# Designing a nanobody against a Streptomyces acyl carrier protein

This site on a Streptomyces acyl carrier protein mixes two kinds of chemistry. Leucine, valine, alanine and methionine side chains lie among acidic residues on a largely helical surface. A binder has to cover the nonpolar patches without stranding the neighboring carboxylates away from water or a polar partner.

Target sequence: MTVPTVPTREEIVAQLAEILHEVAGVVPAEVTEEKSLVEELDVDSLAMAEVIVVAEERFGIELPEEEMKDMRTVLDIVIRVEKRAAS

Starting nanobody: QVQLVESGGGLVQPGGSLRLSCAASGITSGYPFMGWYRQAPGKQRELVARSYTSSRSKYADSVKGRFTISRDNDKSTVYLQMNSLKPEDTAVYYCNIKEFPPGSFDGTDSWGQGTQVTVSS

All structures are computed, and the effect of each change is inferred from them rather than measured. Numbering runs sequentially along each chain, not by an antibody scheme. Every change is in the binder, and each variant is built on and compared with the working design, the best so far.

## R56L

Binder R56, in CDR2, only grazes target E50, V53 and E57. If R56L is made, predicted binding is likely to be better. The leucine rests against target A49, E50 and V53, probably because a compact nonpolar side chain suits this stretch of helix better than a long, charged one. R56L enters the working design.

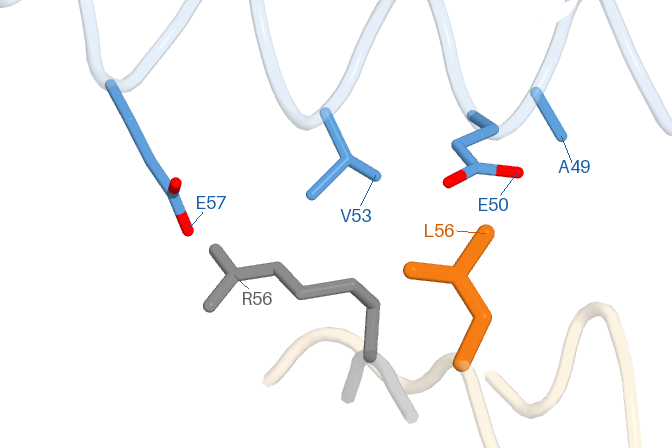
R56L beside target A49, E50, V53 and E57, with the old side chain gray, the new one orange and target residues blue. These views use one predicted model apiece and draw its polar contacts as dashes; the text counts only contacts that most of the models share.

## F33L/R50M

Binder F33, in CDR1, touches target S45, L46, A49, E65 and M68, while R50, in CDR2, forms a salt bridge with target E65. It would seem that F33L/R50M leaves predicted affinity lower. Leucine reaches only A49, methionine hardly meets E65, and binder Y52 loses its hydrogen bond to that glutamate. Depriving E65 of polar partners is a plausible cause, though neither change is isolated. Both are dropped.

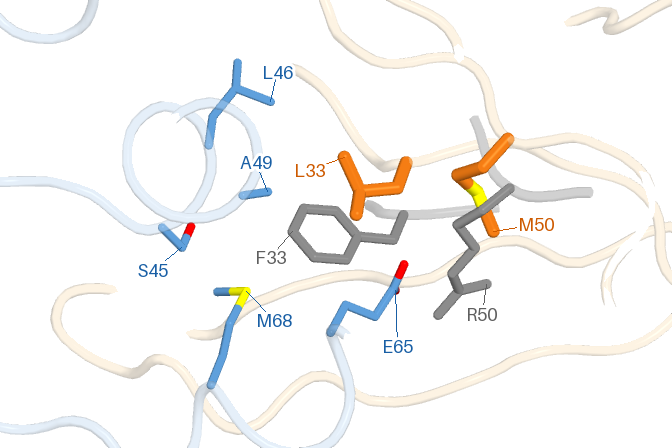
F33L/R50M with target S45, L46, A49, E65 and M68.

## Y52M/F105W

Binder Y52, in CDR2, lies against target A49 and V53 and hydrogen-bonds to E65. F105, in CDR3, nestles among target L37, V38, V43, D44, S45, M48 and M68. For Y52M/F105W, the model expects binding to fall sharply. No reliable pose emerges, and the pair is discarded. Methionine cannot replace the tyrosine hydroxyl, and tryptophan may be too bulky for its pocket.

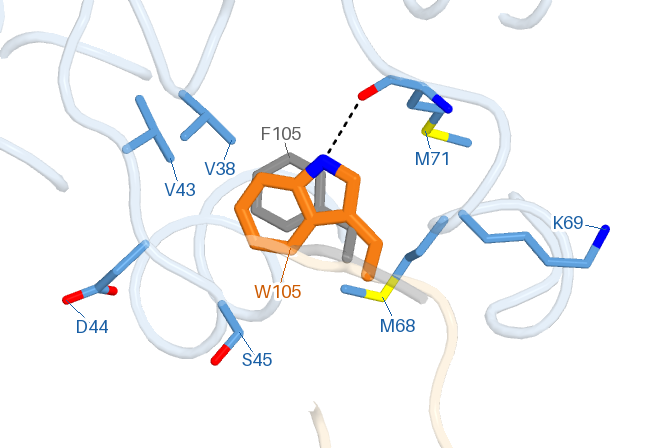
F105W with target V38, V43, D44, S45 and M68.

## Y31F/R50Y/Y52F/F105S

Binder Y31, in CDR1, touches target L46; R50 and Y52 engage target E65; and F105 occupies the pocket beside target M48. The predicted effect of Y31F/R50Y/Y52F/F105S on binding is a large reduction. The model cannot place this variant with confidence, and it is set aside. Removing two polar partners of E65 and the pocket's ring together leaves several possible causes.

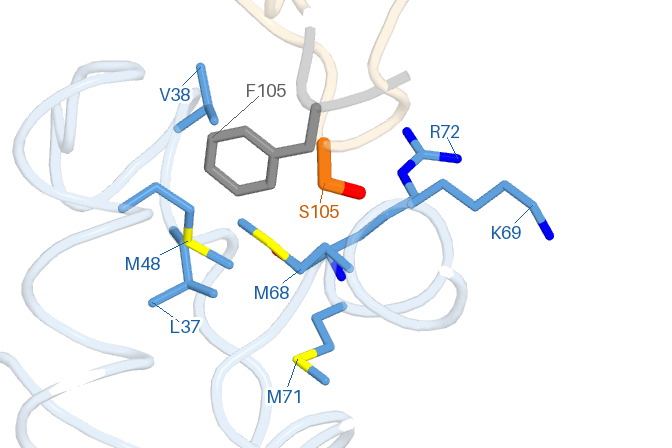
F105S with target L37, V38, M48 and M68.

## F33V/Y52L

Binder F33 and Y52 both touch target A49 and E65. After F33V/Y52L, the binder is predicted to hold on much more loosely than the working design does. There is no trustworthy pose, but the smaller aliphatic side chains presumably cover less of the helix, and neither can hydrogen-bond to E65. Both rings stay.

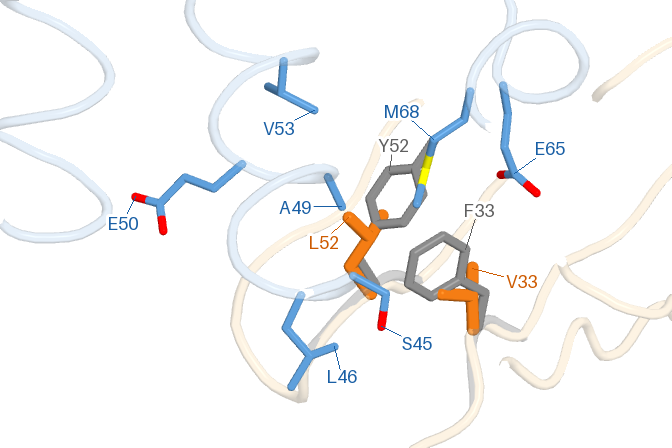
F33V/Y52L laid onto the earlier pose, with target L46, A49, V53, E65 and M68.

## P101A/F105Y

In CDR3, binder P101 has no steady target contact, while F105 fills the pocket lined by target L37, V38, M48 and M68. The predicted status of P101A/F105Y is improved affinity. Tyrosine keeps the phenylalanine's contacts and adds a hydrogen bond to the backbone of target V43; A101 makes no steady contact. The new bond is the visible explanation, but replacing proline could also help the loop settle. Both changes are carried forward.

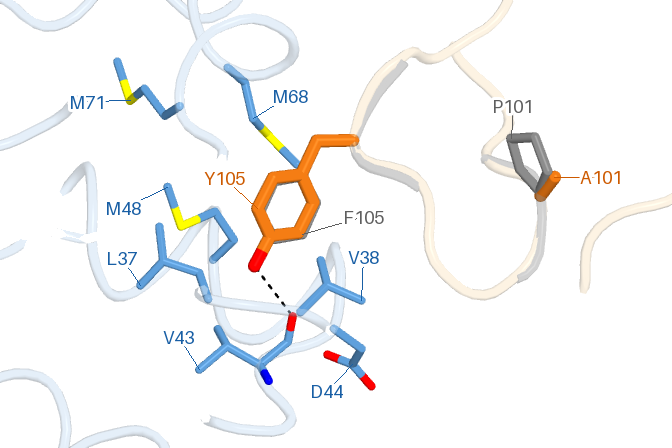
P101A/F105Y with target L37, V38, V43, M48 and M68.

## Y52V

Binder Y52 spans target A49 and V53 and donates a hydrogen bond to E65. If Y52V is made, modelled binding is likely to be far poorer. Valine touches only A49, and binder K98 also loses its salt bridge to E65. This single change suggests that the position needs tyrosine's reach, its hydroxyl or both. Y52 stays.

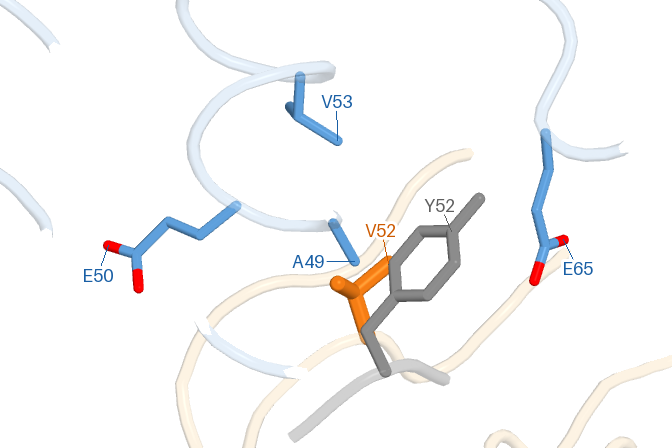
Y52V with target A49, E50, V53 and E65.

## S57T

Binder S57, in CDR2, makes no lasting contact with the target. It would seem that S57T leaves predicted affinity about where it was. Threonine finds no partner either, so its extra methyl group probably has little to act on. The working design keeps serine.

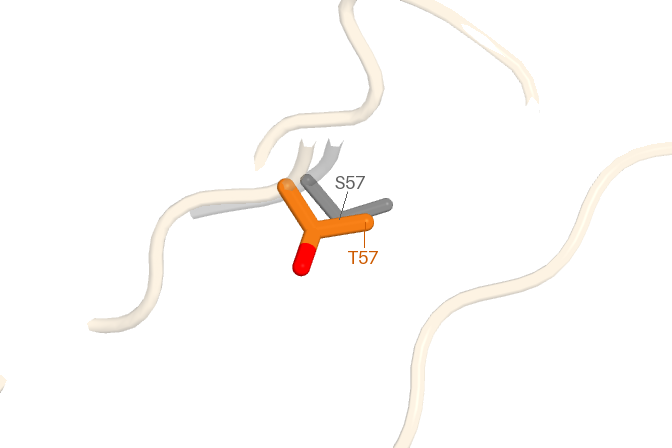
S57T, with no target residue near enough to be drawn.

## Y52K/K98R/F100L/Y105I

Binder Y52 and K98 engage target E65, F100 lies against target S45 and M68, and Y105 fills the pocket. For Y52K/K98R/F100L/Y105I, the model expects binding to fall steeply. It finds no dependable pose, and the set is dropped. Positive charge may suit an acidic target, but apparently it does not offset replacing three aromatic side chains at once.

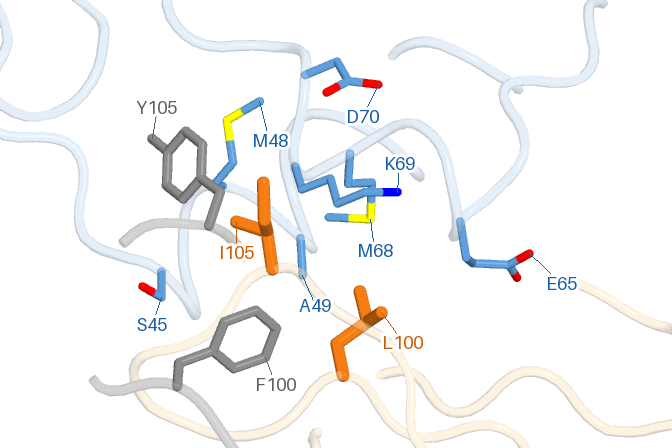
F100L and Y105I with target S45, M48, A49, E65 and M68.

## F33D

Binder F33 now rests against target L46, A49, E65 and M68. The computed effect of F33D on binding is a severe reduction. No convincing pose remains, and the change is rejected. Aspartate would put a negative charge among nonpolar side chains and close to E65, both likely costs.

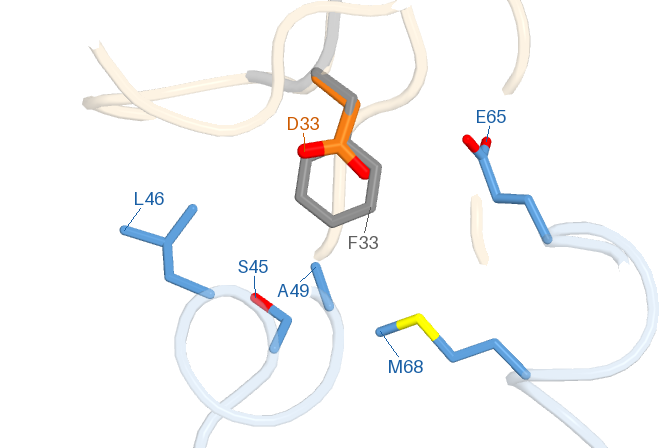
F33D laid onto the earlier pose, with target S45, L46, A49, E65 and M68.

## R50H

Binder R50 pairs its charge with target E65. After R50H, the binder is expected to hold on more loosely than the working design does. Histidine touches E65 without a salt bridge, and binder Y52 again loses its hydrogen bond there. A shorter, mostly neutral side chain seems unable to sustain this polar cluster, which echoes the variant containing R50M. Arginine stays.

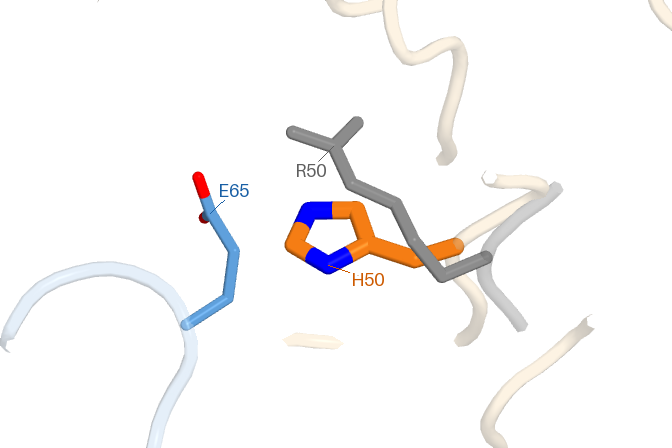
R50H with target E65.

## F33K

The ring of binder F33 sits between target L46, A49 and M68, with E65 alongside. The predicted status of F33K is greatly diminished affinity. The model again offers no reliable pose, and the change is dropped. Lysine might have paired with E65, yet both charges fare badly here, suggesting that the position needs nonpolar character.

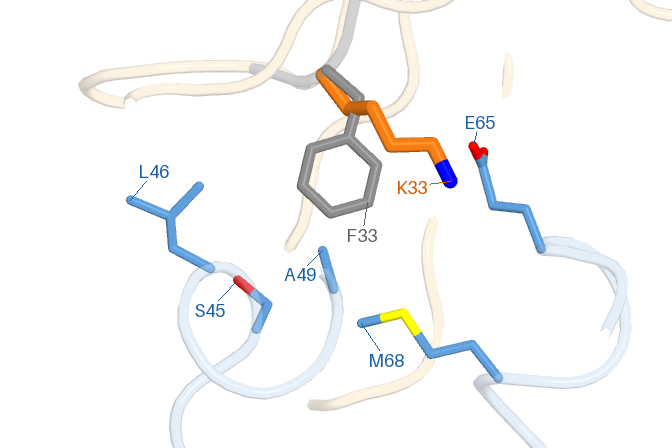
F33K laid onto the earlier pose, with target S45, L46, A49, E65 and M68.

## Y105F/D106S

Binder Y105 bonds to the backbone of target V43, and its CDR3 neighbor D106 lies against target K69. If Y105F/D106S is made, predicted binding is likely to be poorer. Phenylalanine keeps the pocket contacts but lacks the hydrogen bond, while serine only brushes K69. Losing the hydroxyl, the acid beside the lysine, or both could account for the result. Neither change is kept.

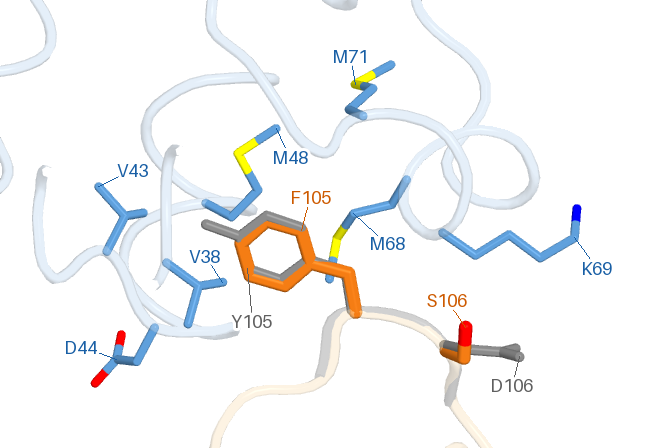
Y105F/D106S with target V38, V43, M48, M68 and K69.

## Y31N/L56Y/F100Y/G103Q

Binder Y31 touches target L46, L56 covers target E50 and V53, F100 meets target S45 and M68, and G103 skims target V38. It would seem that Y31N/L56Y/F100Y/G103Q leaves predicted affinity far lower. Y100 gains contacts, including a hydrogen bond to E65, but N31 hardly reaches L46, Y56 retains only V53, and Q103 just grazes S45. Binder F33 also loses E65 and M68. These scattered losses may outweigh the local gain, and the set is discarded.

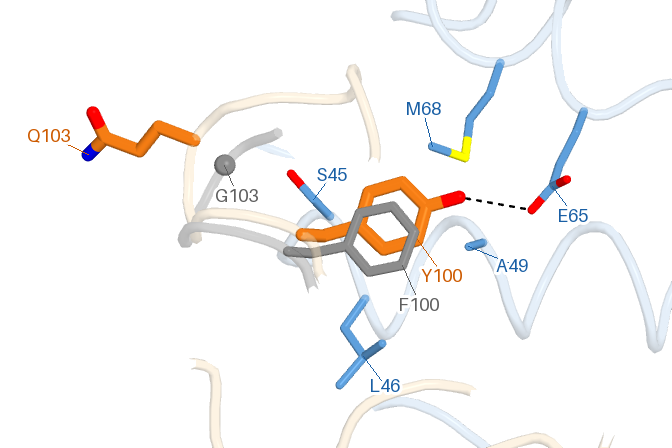
F100Y and G103Q, with the old binder laid onto the new pose, beside target S45, L46, A49, E65 and M68.

## Y31I/F33P/T53D/Y105I

Binder Y31 and F33 both touch target L46, which T53 in CDR2 only brushes, and Y105 occupies the pocket. For Y31I/F33P/T53D/Y105I, the model expects binding to fall a long way. I31 has no steady contact, P33 keeps only L46, and D53 meets L46 but sits near the like charge of target E50. I105 gives up the pocket contacts, making only a backbone hydrogen bond to target S45. Lost packing and repulsion probably both contribute, and none of the changes is kept.

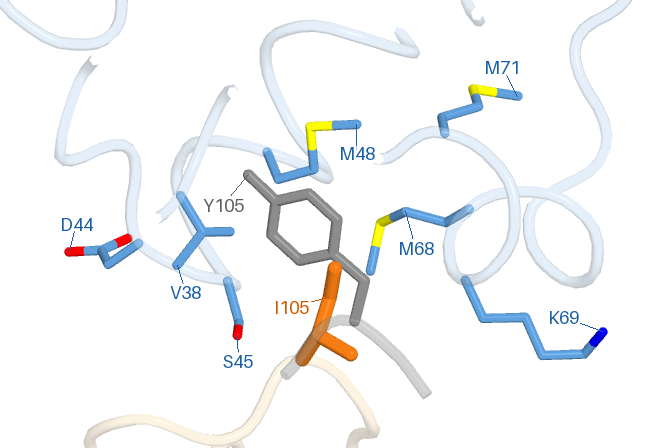
Y105I with target V38, S45, M48, M68 and K69.

## P32S/F33L/G103S/D106E

Binder P32 has no steady contact, F33 touches target L46, A49, E65 and M68, G103 skims target V38, and D106 meets target K69. The predicted effect of P32S/F33L/G103S/D106E on binding is an improvement. S32 grazes L46, L33 keeps only L46, and S103 and E106 make much the same contacts as their predecessors.

The gains appear elsewhere: binder Y31 now hydrogen-bonds to target D44, and the A101 backbone to target S45. Against that, binder K98 loses its salt bridge and Y105 loses some packing on target V43 and D44. The loops may have settled into a better fit, though no single change can take the credit. All four enter the working design.

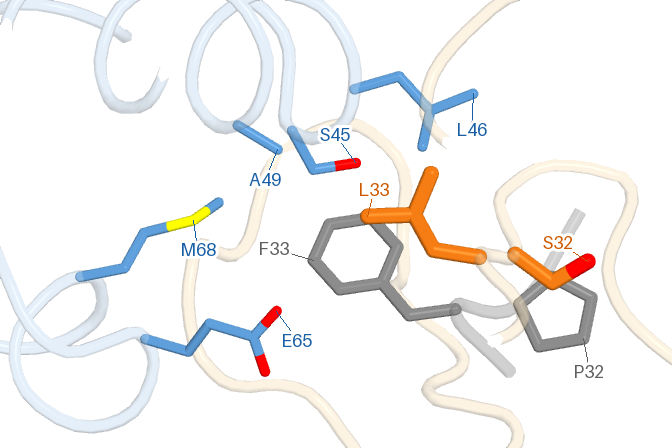
P32S and F33L with target S45, L46, A49, E65 and M68.

## P102L/Y105A

Binder P102 shares a backbone hydrogen bond with target S45, while Y105 fills the pocket and bonds to the backbone of target V43. After P102L/Y105A, the binder is predicted to hold on far more loosely than the working design does. No credible pose is found, and the pair is dropped. Alanine would leave the pocket largely empty, and losing proline may unsettle the loop.

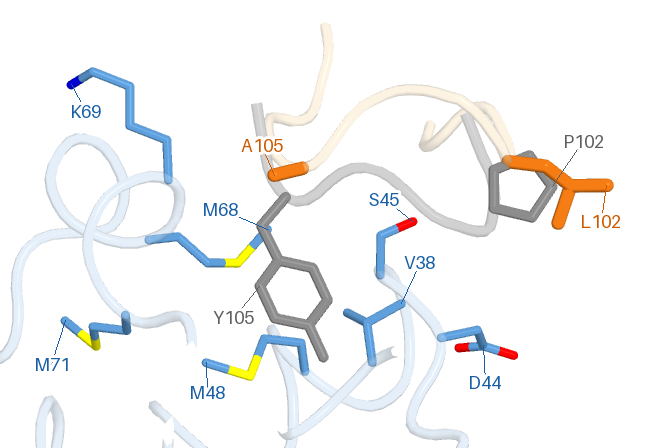
P102L/Y105A with target V38, D44, S45, M48 and M68.

## Y105L

Binder Y105 touches target L37, V38, S45, M48 and M68, with its hydroxyl at the V43 backbone. The predicted status of Y105L is sharply diminished affinity. Leucine keeps V38, M48 and M68 and gains a backbone bond to target K69, but loses L37, S45 and the V43 bond. Binder Y31 also loses its bond to target D44. Nonpolar character alone appears insufficient without the ring's shape and reach, so Y105 stays.

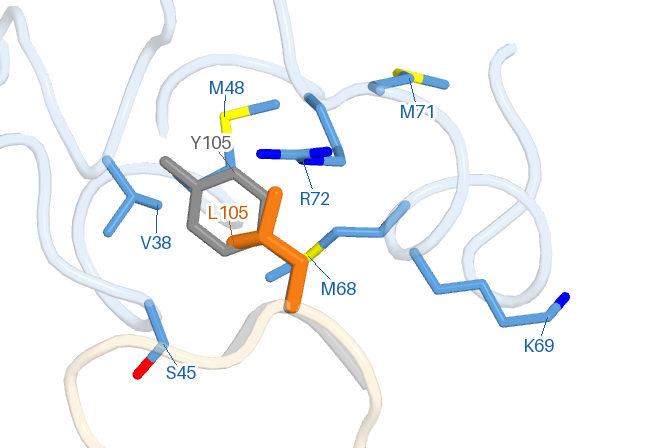
Y105L with target V38, S45, M48, M68 and K69.

## Y31L/T53S/L56R/Y105F

Binder Y31 bonds to target D44 and touches L46, T53 and L56 lie against target E50, and Y105 bonds to target V43. If Y31L/T53S/L56R/Y105F is made, predicted binding is likely to be much poorer. S53 gains a hydrogen bond to E50, and R56 forms salt bridges with target E50 and E57. However, both tyrosine hydrogen bonds disappear, as do the backbone bonds from binder A101 and P102 to target S45. The new, probably exposed charge pairs seem not to repay those losses, and the set is rejected.

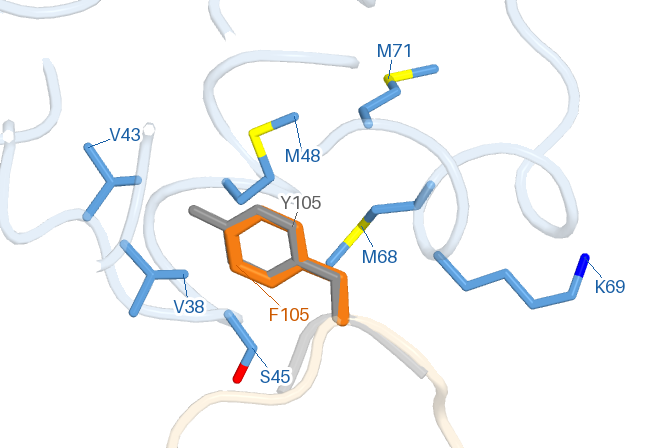
Y105F with target V38, V43, S45, M48 and M68.

## The resulting design

The best design overall carries P32S/F33L/R56L/P101A/G103S/F105Y/D106E. It has a confidently modelled interface and is predicted to bind far better than the starting nanobody.

Final sequence: QVQLVESGGGLVQPGGSLRLSCAASGITSGYSLMGWYRQAPGKQRELVARSYTSSLSKYADSVKGRFTISRDNDKSTVYLQMNSLKPEDTAVYYCNIKEFAPSSYEGTDSWGQGTQVTVSS

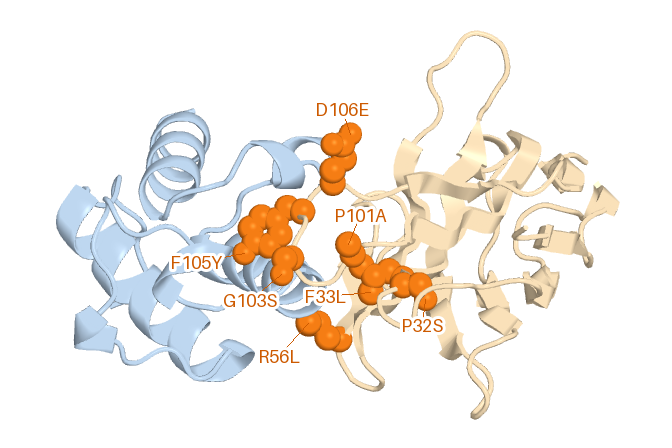
The whole final complex, with the target pale blue, the binder pale orange and the side chains that differ from the start as orange spheres.

## What this target wants

The predictions favor an aromatic ring at binder position 105, in the pocket formed by target L37, V38, M48 and M68. Tyrosine is the preferred choice, probably because it also reaches the V43 backbone. Every variant with a nonaromatic residue there fares far worse, as does the one containing tryptophan.

Target E65 appears to want polar partners: the charge of binder R50 and the hydroxyl of Y52, joined in the final model by framework Y37, with K98 alongside. Y52 also covers target A49 and V53, and no variant replacing it holds up. Nearby, the predictions favor leucine over arginine at binder position 56. Position 33 suits a nonpolar residue, with leucine working alongside its accompanying changes.

Around the edge, the favored design has binder Y31 bonded to target D44, F100 against target M68, an acidic residue at 106 beside target K69, and the CDR3 backbone bonded to target S45. These rest on weaker evidence, since none is tested alone.

The predictions argue against either charge at position 33, shrinking the rings at 52 or 105, and removing the charge at 50. An acid near target E50 also looks unfavorable. Although the target is acidic, extra positive charge appears to be no substitute for close packing and well-placed hydrogen bonds.